# Side-chain requirements of a nanobody interface with a DUF2283 protein

A surface that mixes hydrocarbon with charge sets a binder two competing tasks: shielding nonpolar side chains from water while leaving charged groups solvated or paired. The DUF2283 domain-containing protein from Bacillota posed this problem at a site where β-strand leucines, isoleucines and valines lay among glutamates.

Target sequence: MKFRYDPDADALYIRFNESSICETEEISQGVLLDIDEEGKLVGLEILNASKKLGKPPLTVEVELSKAATI

Starting nanobody (VHH) sequence: EVQLVESGGGVVQPGRSLRLSCAASGFTISDYYMHWVRQAPGKGLEWIGNILLKGLTYYNPSLKSLVTISRDDSTNTLYLQMNSLRAEDTAIYYCARFVVIVPPGKIHLYFDSWGKGTLVTVSS

Computed backbone of the complex, before any changes:
């Protein structure tokens, strides 16, 4: 997982893997998902990041279903 | 209150088709990144596919020729069409809502809502 902050754009980029980005979709204002050709999450872009997140350190928590067994 | 209710499961013969529904309430389904996921007996979760806010769909490559996801915004309902069903397609099928939450200093990505699932049994 790689993080990059662009101070000129005030944007935080998070890259989860090295797959190529096929599509980018804004899922809420200033939050964009980067998707590969298989529909898997490749990255996340946070615009106005200093306003939303404040200064580093940043914590990224990824939670899938807590009850994955059936 | 956010709810997802899957329906349309049942026992079907191999080679047949089945359409599953996921009725959403408490939110507008086209505002969220919606997914279909399944779990076969004794196995982990298998991602089937998703639909983006603007309506583009993506599929697990191993299932792409067999499934179609669609959304009816007027009824706030997500669909999964499955064709040429096989015994290995026997599973509980779930729809799920993906969210990204950006609290101060944090970024959370998770499926915040799941249905109870609908069982599909493919048997001769």
């Amino acid at each position: 997982m790689k993080f990059r902050y662009d101070p000129d754009a005030d944007a935080l980029y998070i890259r989860f893997n090295e797959s190529s980005i096929c599509e980018t979709e804004e899922i809420s204002q200033g939050v964009l998902l980067d998707i590969d050709e298989e529909g898997k999450l490749v990255g996340l872009e946070i615009l106005n990041a200093s306003k939303k997140l404040g200064k580093p350190p940043l914590t990224v928590e990824v939670e899938l279903s807590k009850a994955a067994t059936i | 209150e956010v709810q997802l209710v899957e329906s349309g499961g049942g026992v079907v013969q191999p080679g047949r088709s089945l359409r599953l529904s996921c009725a959403a309430s408490g939110f507008t389904i086209s505002d969220y990144y919606m997914h279909w996921v399944r779990q076969a007996p004794g196995k982990g979760l298998e991602w089937i596919g998703n639909i983006l806010l603007k309506g583009l769909t993506y599929y697990n490559p191993s299932l792409k020729s067999l499934v179609t996801i669609s959304r009816d915004d007027s009824t706030n309902t997500l669909y999964l069409q499955m064709n040429s069903l096989r015994a290995e397609d026997t599973a509980i099928y779930y729809c799920a809502r993906f969210v990204v939450i950006v609290p101060p200093g944090k970024i959370h990505l998770y499926f915040d809502s799941w249905g109870k699932g609908t069982l599909v049994t493919v048997s001769s």

All structures and binding effects described here were computed, not measured. Each round made one mutation in the baseline, the best design up to that point, and only improvements were carried forward. Residues are numbered sequentially along each chain rather than by an antibody scheme.

## CDR3 and the target's strands

Round 1 introduced V100I in the binder's third complementarity-determining region (CDR3), where Val100 rested against target Ile27, Val31 and Leu44. By the model, the variant was far less likely to bind, and it could not be placed reliably on the target. Isoleucine is only one methylene larger than valine, which suggests that this nonpolar patch had little room to spare.

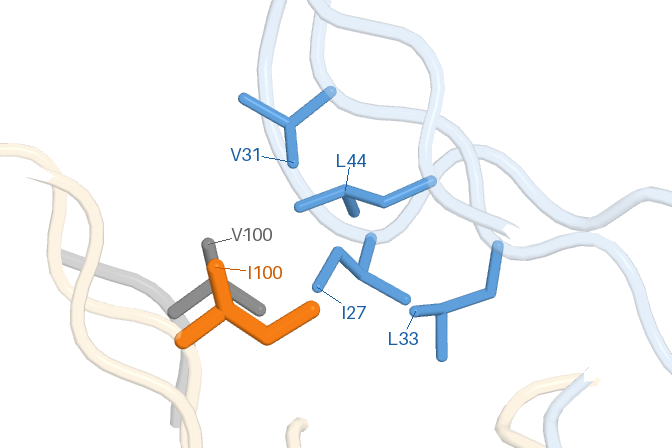
V100I with target Ile27, Val31, Leu33 and Leu44, showing the old side chain in gray, the new one in orange and target residues in blue. Here and below, any dashes link polar atoms that lie close in one sampled model; only those that persist from model to model count as bonds in the text.

Binder Leu109 lay against target Phe16 and Leu44 and shared a backbone hydrogen bond with Glu63. Its replacement in round 2, L109K, made binding much less likely in the prediction. No dependable complex emerged, probably because lysine brought a charge to a hydrophobic surface that could not compensate for its desolvation.

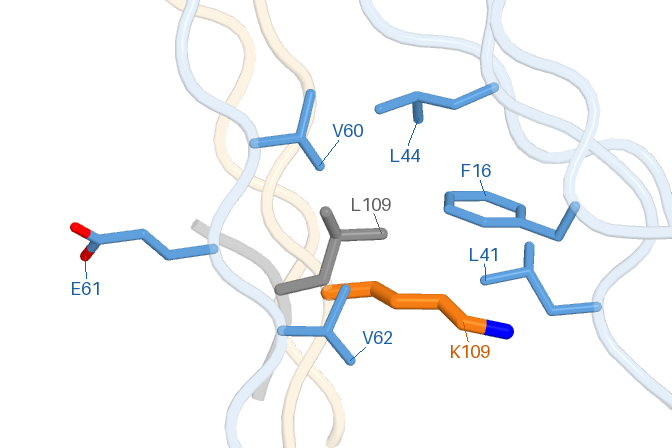
L109K laid onto the earlier design's pose, with target Phe16, Leu41, Leu44 and Val60 to Val62.

In round 3, H108I replaced a binder histidine that only grazed target Glu61. The modelled likelihood of binding hardly moved, and histidine stayed. Ile108 leaned on target Glu63, while binder Leu53 lost its packing against target Glu25. In this baseline, the histidine apparently contributed little that could be lost.

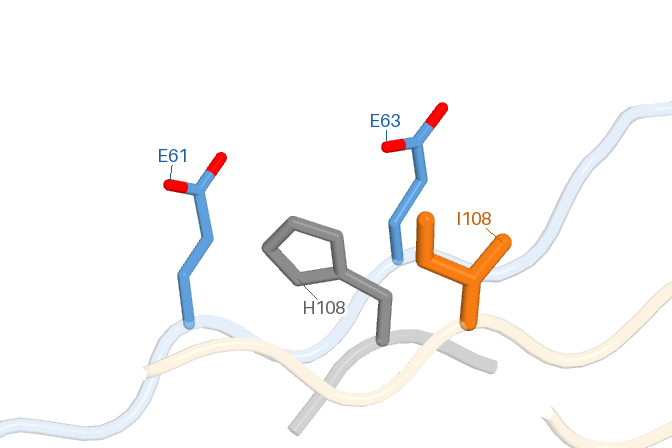
H108I beside target Glu61 and Glu63.

The binder's adjacent Tyr110, which had no consistent partner on the target, was changed by Y110L in round 4. The model found this variant about as likely to bind, so it was not retained. Leu110 reached target Glu63, and binder Tyr94, Phe98 and Ile107 picked up target Lys66, Leu64 and Leu58, respectively. Additional contacts alone evidently did not make a better design.

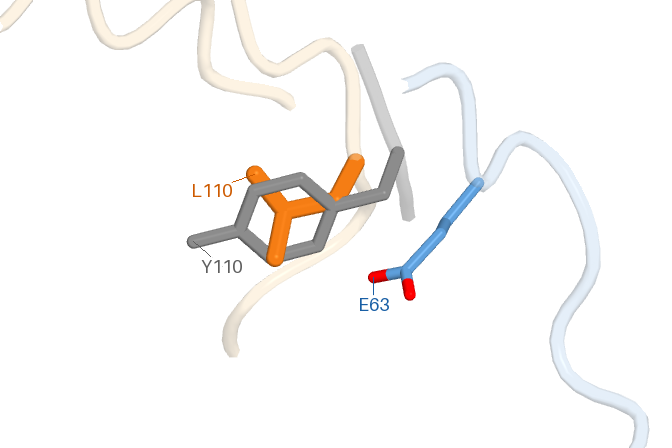
Y110L with target Glu63.

## The CDR2 edge and the CDR3 tip

Round 5 tested L52G in CDR2, removing the binder side chain that lay against target Glu25. Binding became far less likely by the model, which gave no trustworthy arrangement of the two chains. Glycine offers no packing surface and loosens the backbone, and either effect could have unsettled this loop.

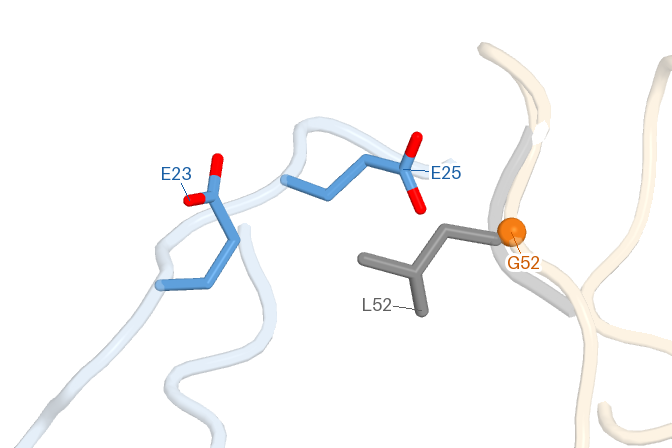
L52G superimposed on the earlier design's pose, with target Glu23 and Glu25.

At the tip of CDR3, binder Pro103 made only glancing contact with Lys52 and Leu53 of the target's helix. With P103S, in round 6, the nanobody was predicted to be far more likely to bind, and this variant became the baseline. Serine itself scarcely touched the helix, but binder Val102 gained target Val31, binder Ile107 gained target Leu58, and binder His108 formed a hydrogen bond to target Glu63. Removing proline's ring constraint plausibly let the surrounding loop settle more closely.

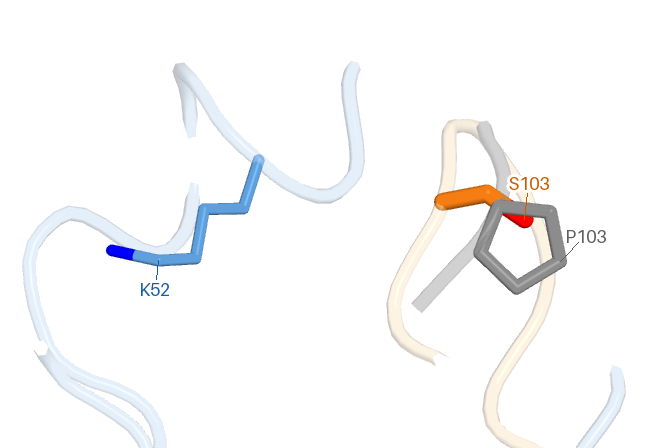
P103S near target Lys52.

Round 7 returned to binder Leu52, still in contact with target Glu25, with L52M. The computed prospect of binding was essentially unchanged, and leucine was kept. Methionine preserved that contact and extended to target Ile35, which gained binder Tyr58 as a partner but lost binder Tyr33. Together with the glycine result, this suggested a need for nonpolar bulk without a strict requirement on shape.

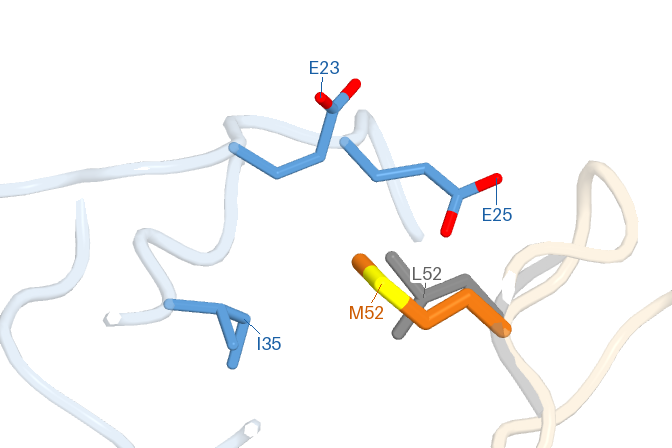
L52M with target Glu23, Glu25 and Ile35.

In round 8, S103T added a methyl group to the binder serine that skimmed target Lys52 and Leu53. The two designs were about equally likely to bind in the model, so serine remained. Threonine was just as peripheral. Elsewhere, binder Trp114 met target Ala67, and the salt bridge from binder Lys54 to target Glu23 disappeared. The loop seemed to accommodate either small hydroxyl residue.

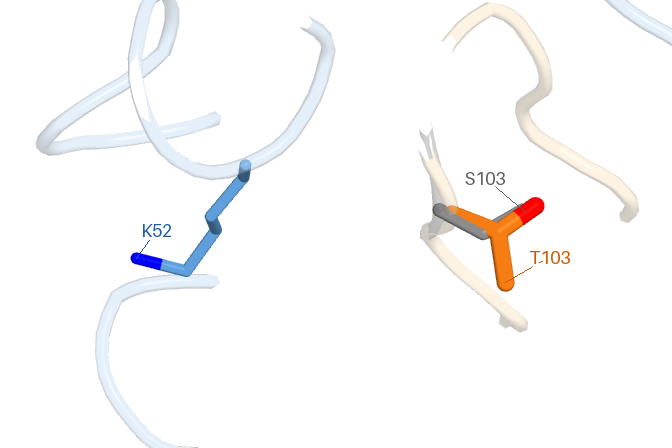
S103T near target Lys52.

## Polar contacts and the rim of the interface

Round 9 applied H108I to the serine-containing baseline, in which binder His108 lay against target Glu61 and hydrogen-bonded to Glu63. The variant was less likely to bind, by the model, and was set aside. Isoleucine kept the Glu61 contact, but its side chain could not supply the hydrogen bond. A mutation that was neutral in round 3 had thus become costly, probably because the histidine had acquired a polar partner after P103S.

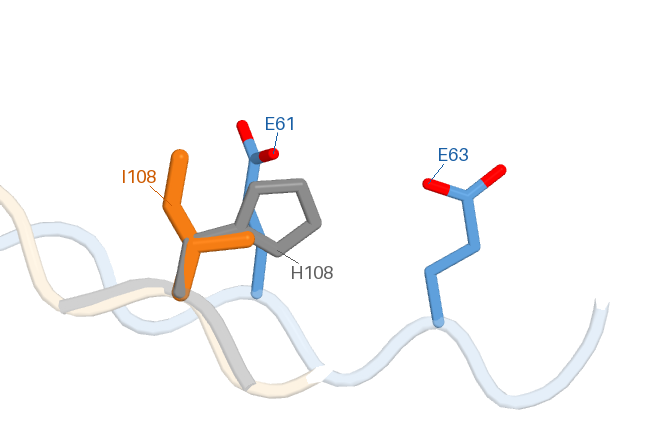
H108I in the Ser103 baseline, with target Glu61 and Glu63.

D31K, in round 10, reversed the charge of a CDR1 residue that only brushed target Ile27. Predicted binding was neither more nor less likely, and the baseline stood. Lysine remained at the same margin, while binder Leu52 gained contact with target Glu23. Although the target was acidic, this position was presumably too remote from its carboxylates for charge to matter.

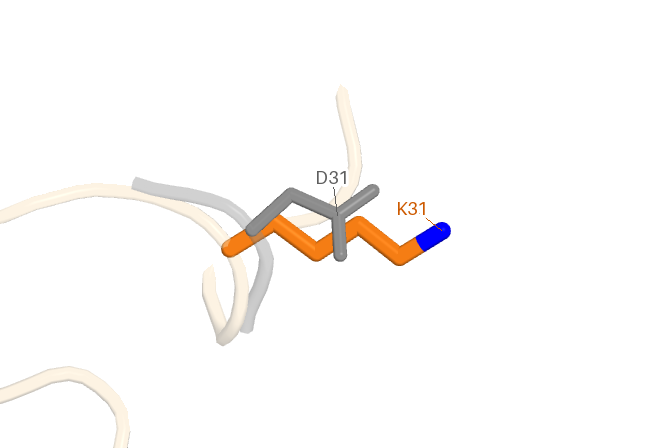
D31K, with no target residue close enough to be drawn.

Binder Gly105 formed main-chain hydrogen bonds with target Leu53 and Thr59 before G105Y was tested in round 11. The mutation left the modelled chance of binding much as it was and was not adopted. The tyrosine backbone bonded to target Leu53 and Glu61, and binder Lys106 switched its salt bridge from target Glu61 to Glu63. Binder Ile107 lost target Leu58 and Thr59, while new contacts appeared near the target's C-terminus. The loop appeared to absorb the ring by exchanging comparable interactions.

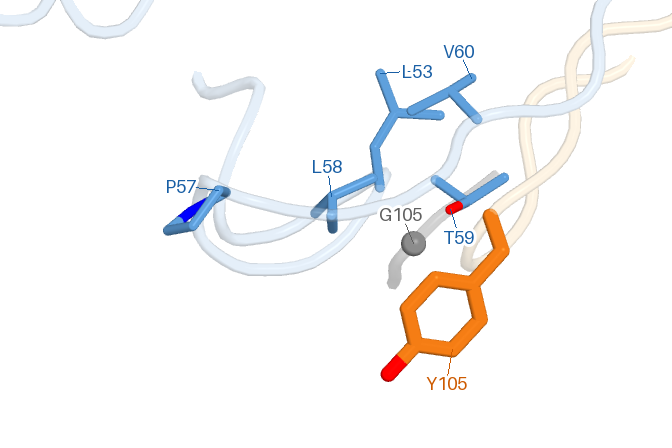
G105Y with target Leu53 and Pro57 to Val60.

## The Glu25 strand and the helix of the target

Round 12 made L53H in CDR2, where the binder's Leu53 covered target Glu25 and Ile27 and hydrogen-bonded to Glu25 through its backbone. The model judged binding less likely, and leucine was retained. Histidine kept only the Ile27 contact. Binder Tyr33 gained packing against target Glu25 and Ile27 but lost its hydrogen bond to the backbone of target Gly39. A flat, polar ring probably seated this edge less well than leucine did.

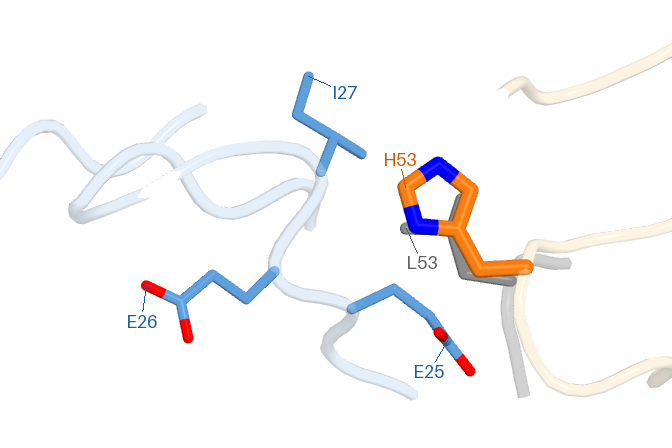
L53H beside target Glu25, Glu26 and Ile27.

In round 13, S103R placed a long, cationic side chain where binder Ser103 lightly touched target Lys52 and Leu53. This design was more likely to bind, according to the model, and took over as the baseline. Arginine still made little contact with the helix. Binder Val100 gained target Leu33, and binder Leu45 and Trp114 met target Lys66, while binder Tyr110 left target Glu63. Long-range attraction to the acidic target may have helped, but the arginine's own contacts did not explain the gain.

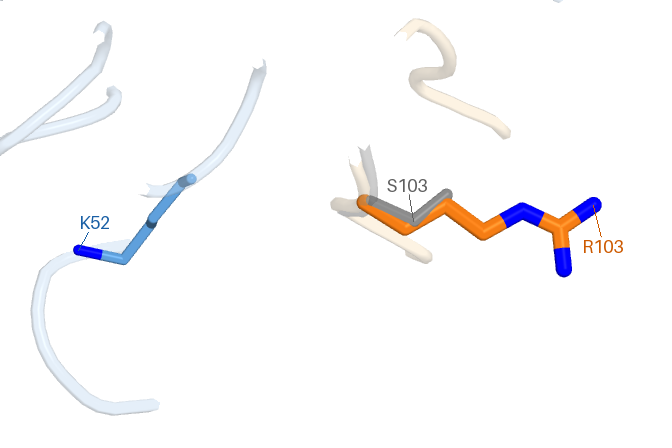
S103R near target Lys52.

Binder Leu53, now resting on target Ile27 with its backbone bond to Glu25 intact, was changed by L53Y in round 14. The predicted likelihood of binding fell, and the mutation was dropped. Tyrosine contacted target Glu26 and Ile27, but the backbones of binder residues 53 and 54 no longer bonded to Glu25, and binder Asn50 lost its bond to target Gly39. As with histidine, a ring here seemed to disturb the hydrogen bonds that positioned CDR2.

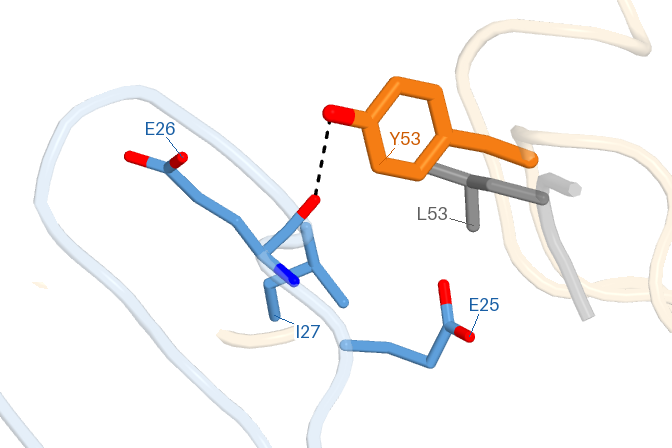
L53Y beside target Glu25, Glu26 and Ile27.

Round 15 examined P104W at a binder proline that made only faint contact with target Lys52 and Leu53. The result was a design far less likely to bind in the model, so proline stayed. Trp104 lay against target Leu53 and Gly54 and made a backbone bond with Lys52. Among other shifts, binder Gly105 traded its bond to target Thr59 for one to Glu61, and binder Ile107 lost target Ile46. The indole's bulk, or the loss of proline's rigidity, may have distorted the loop. The benefit of replacing Pro103 did not extend to this mutation next door.

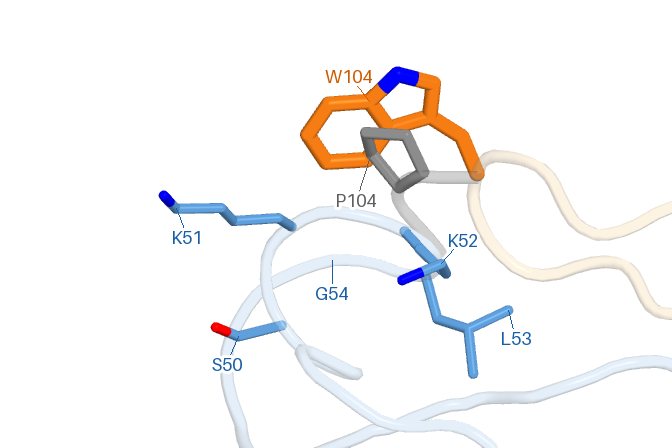
P104W with target residues Ser50 to Gly54.

## The returning strand of CDR3

F111L, in round 16, shortened a binder side chain that contacted Ala67 and Ile70 in the target's tail. It made no appreciable difference to the computed likelihood of binding and was not kept. Leucine gave up those contacts and merely grazed target Glu63 and Ser65, while binder Tyr110 regained Glu63. Packing against the end of the tail therefore seemed to be worth little.

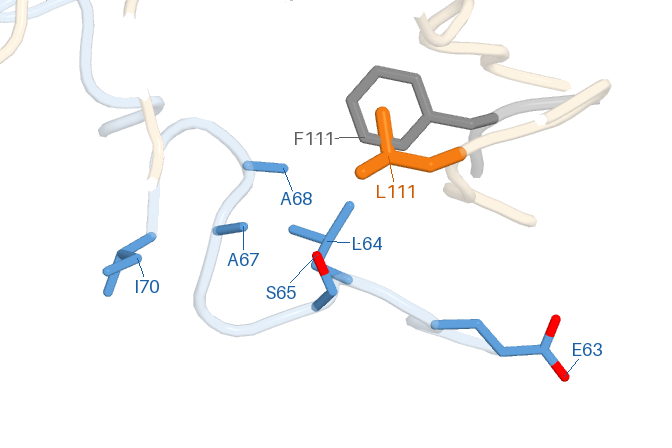
F111L with target Glu63, Ser65, Ala67 and Ile70 among the residues drawn.

Round 17 introduced L109I where binder Leu109 touched target Phe16 and paired with the backbone of Glu61 and Glu63. By the model, binding became more likely, and the mutation was carried forward. Isoleucine preserved these interactions and added target Leu41, Val62 and Leu64. Binder Ile107 and Tyr110 gained target Leu44 and Glu63, respectively, while binder Trp114 lost target Lys66. Branching at the β-carbon favors an extended backbone and probably also filled this hydrophobic hollow better, consistent with the poor fit of lysine.

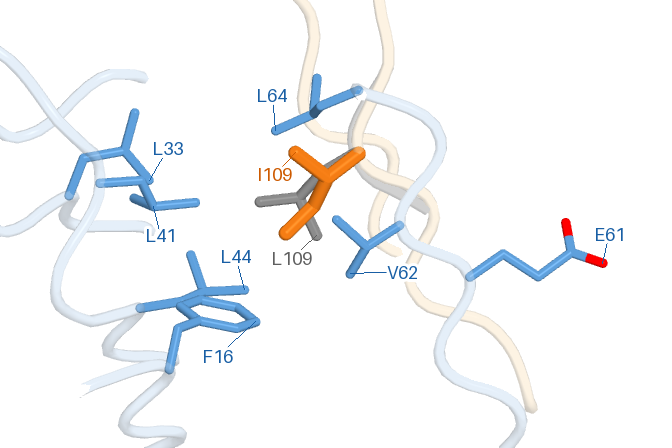
L109I with target Phe16, Leu41, Leu44, Val62 and Leu64 among its surroundings.

## The assembled interface

The best design combined Arg103, reached by way of serine, with Ile109. It was predicted to be far more likely to bind than the starting nanobody, and its interface was modelled with confidence.

Final sequence: EVQLVESGGGVVQPGRSLRLSCAASGFTISDYYMHWVRQAPGKGLEWIGNILLKGLTYYNPSLKSLVTISRDDSTNTLYLQMNSLRAEDTAIYYCARFVVIVRPGKIHIYFDSWGKGTLVTVSS

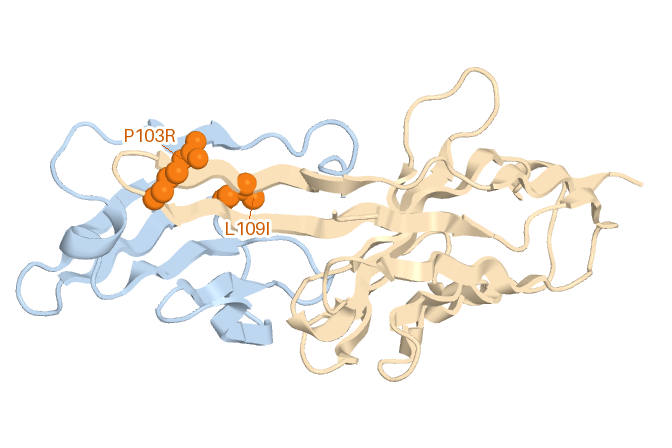
The final complex, with the target in pale blue, the binder in pale orange and side chains that differ from the start as orange spheres.

The predictions favored a binder whose CDR3 paired with the target backbone from Thr59 to Glu63 while laying Phe98, Val100, Val102, Ile107 and Ile109 over the nonpolar face. Where this core was varied, shape mattered: valine was strongly preferred to isoleucine at binder position 100, whereas isoleucine surpassed leucine at 109. Beside the core, the model favored histidine at 108 once it could reach target Glu63, and a non-proline residue at 103, with arginine the best of those tried. In CDR2, it preferred leucine or methionine at 52 and leucine at 53, with the backbone bonds to target Glu25 preserved.

The same predictions argued against lysine at binder position 109, glycine at 52, aromatic rings at 53 and tryptophan in place of Pro104. Positions 31, 105, 110 and 111 tolerated the mutations tested without benefiting from them. Overall, the model favored closely fitted aliphatic side chains and intact hydrogen bonds over extra contacts at the rim.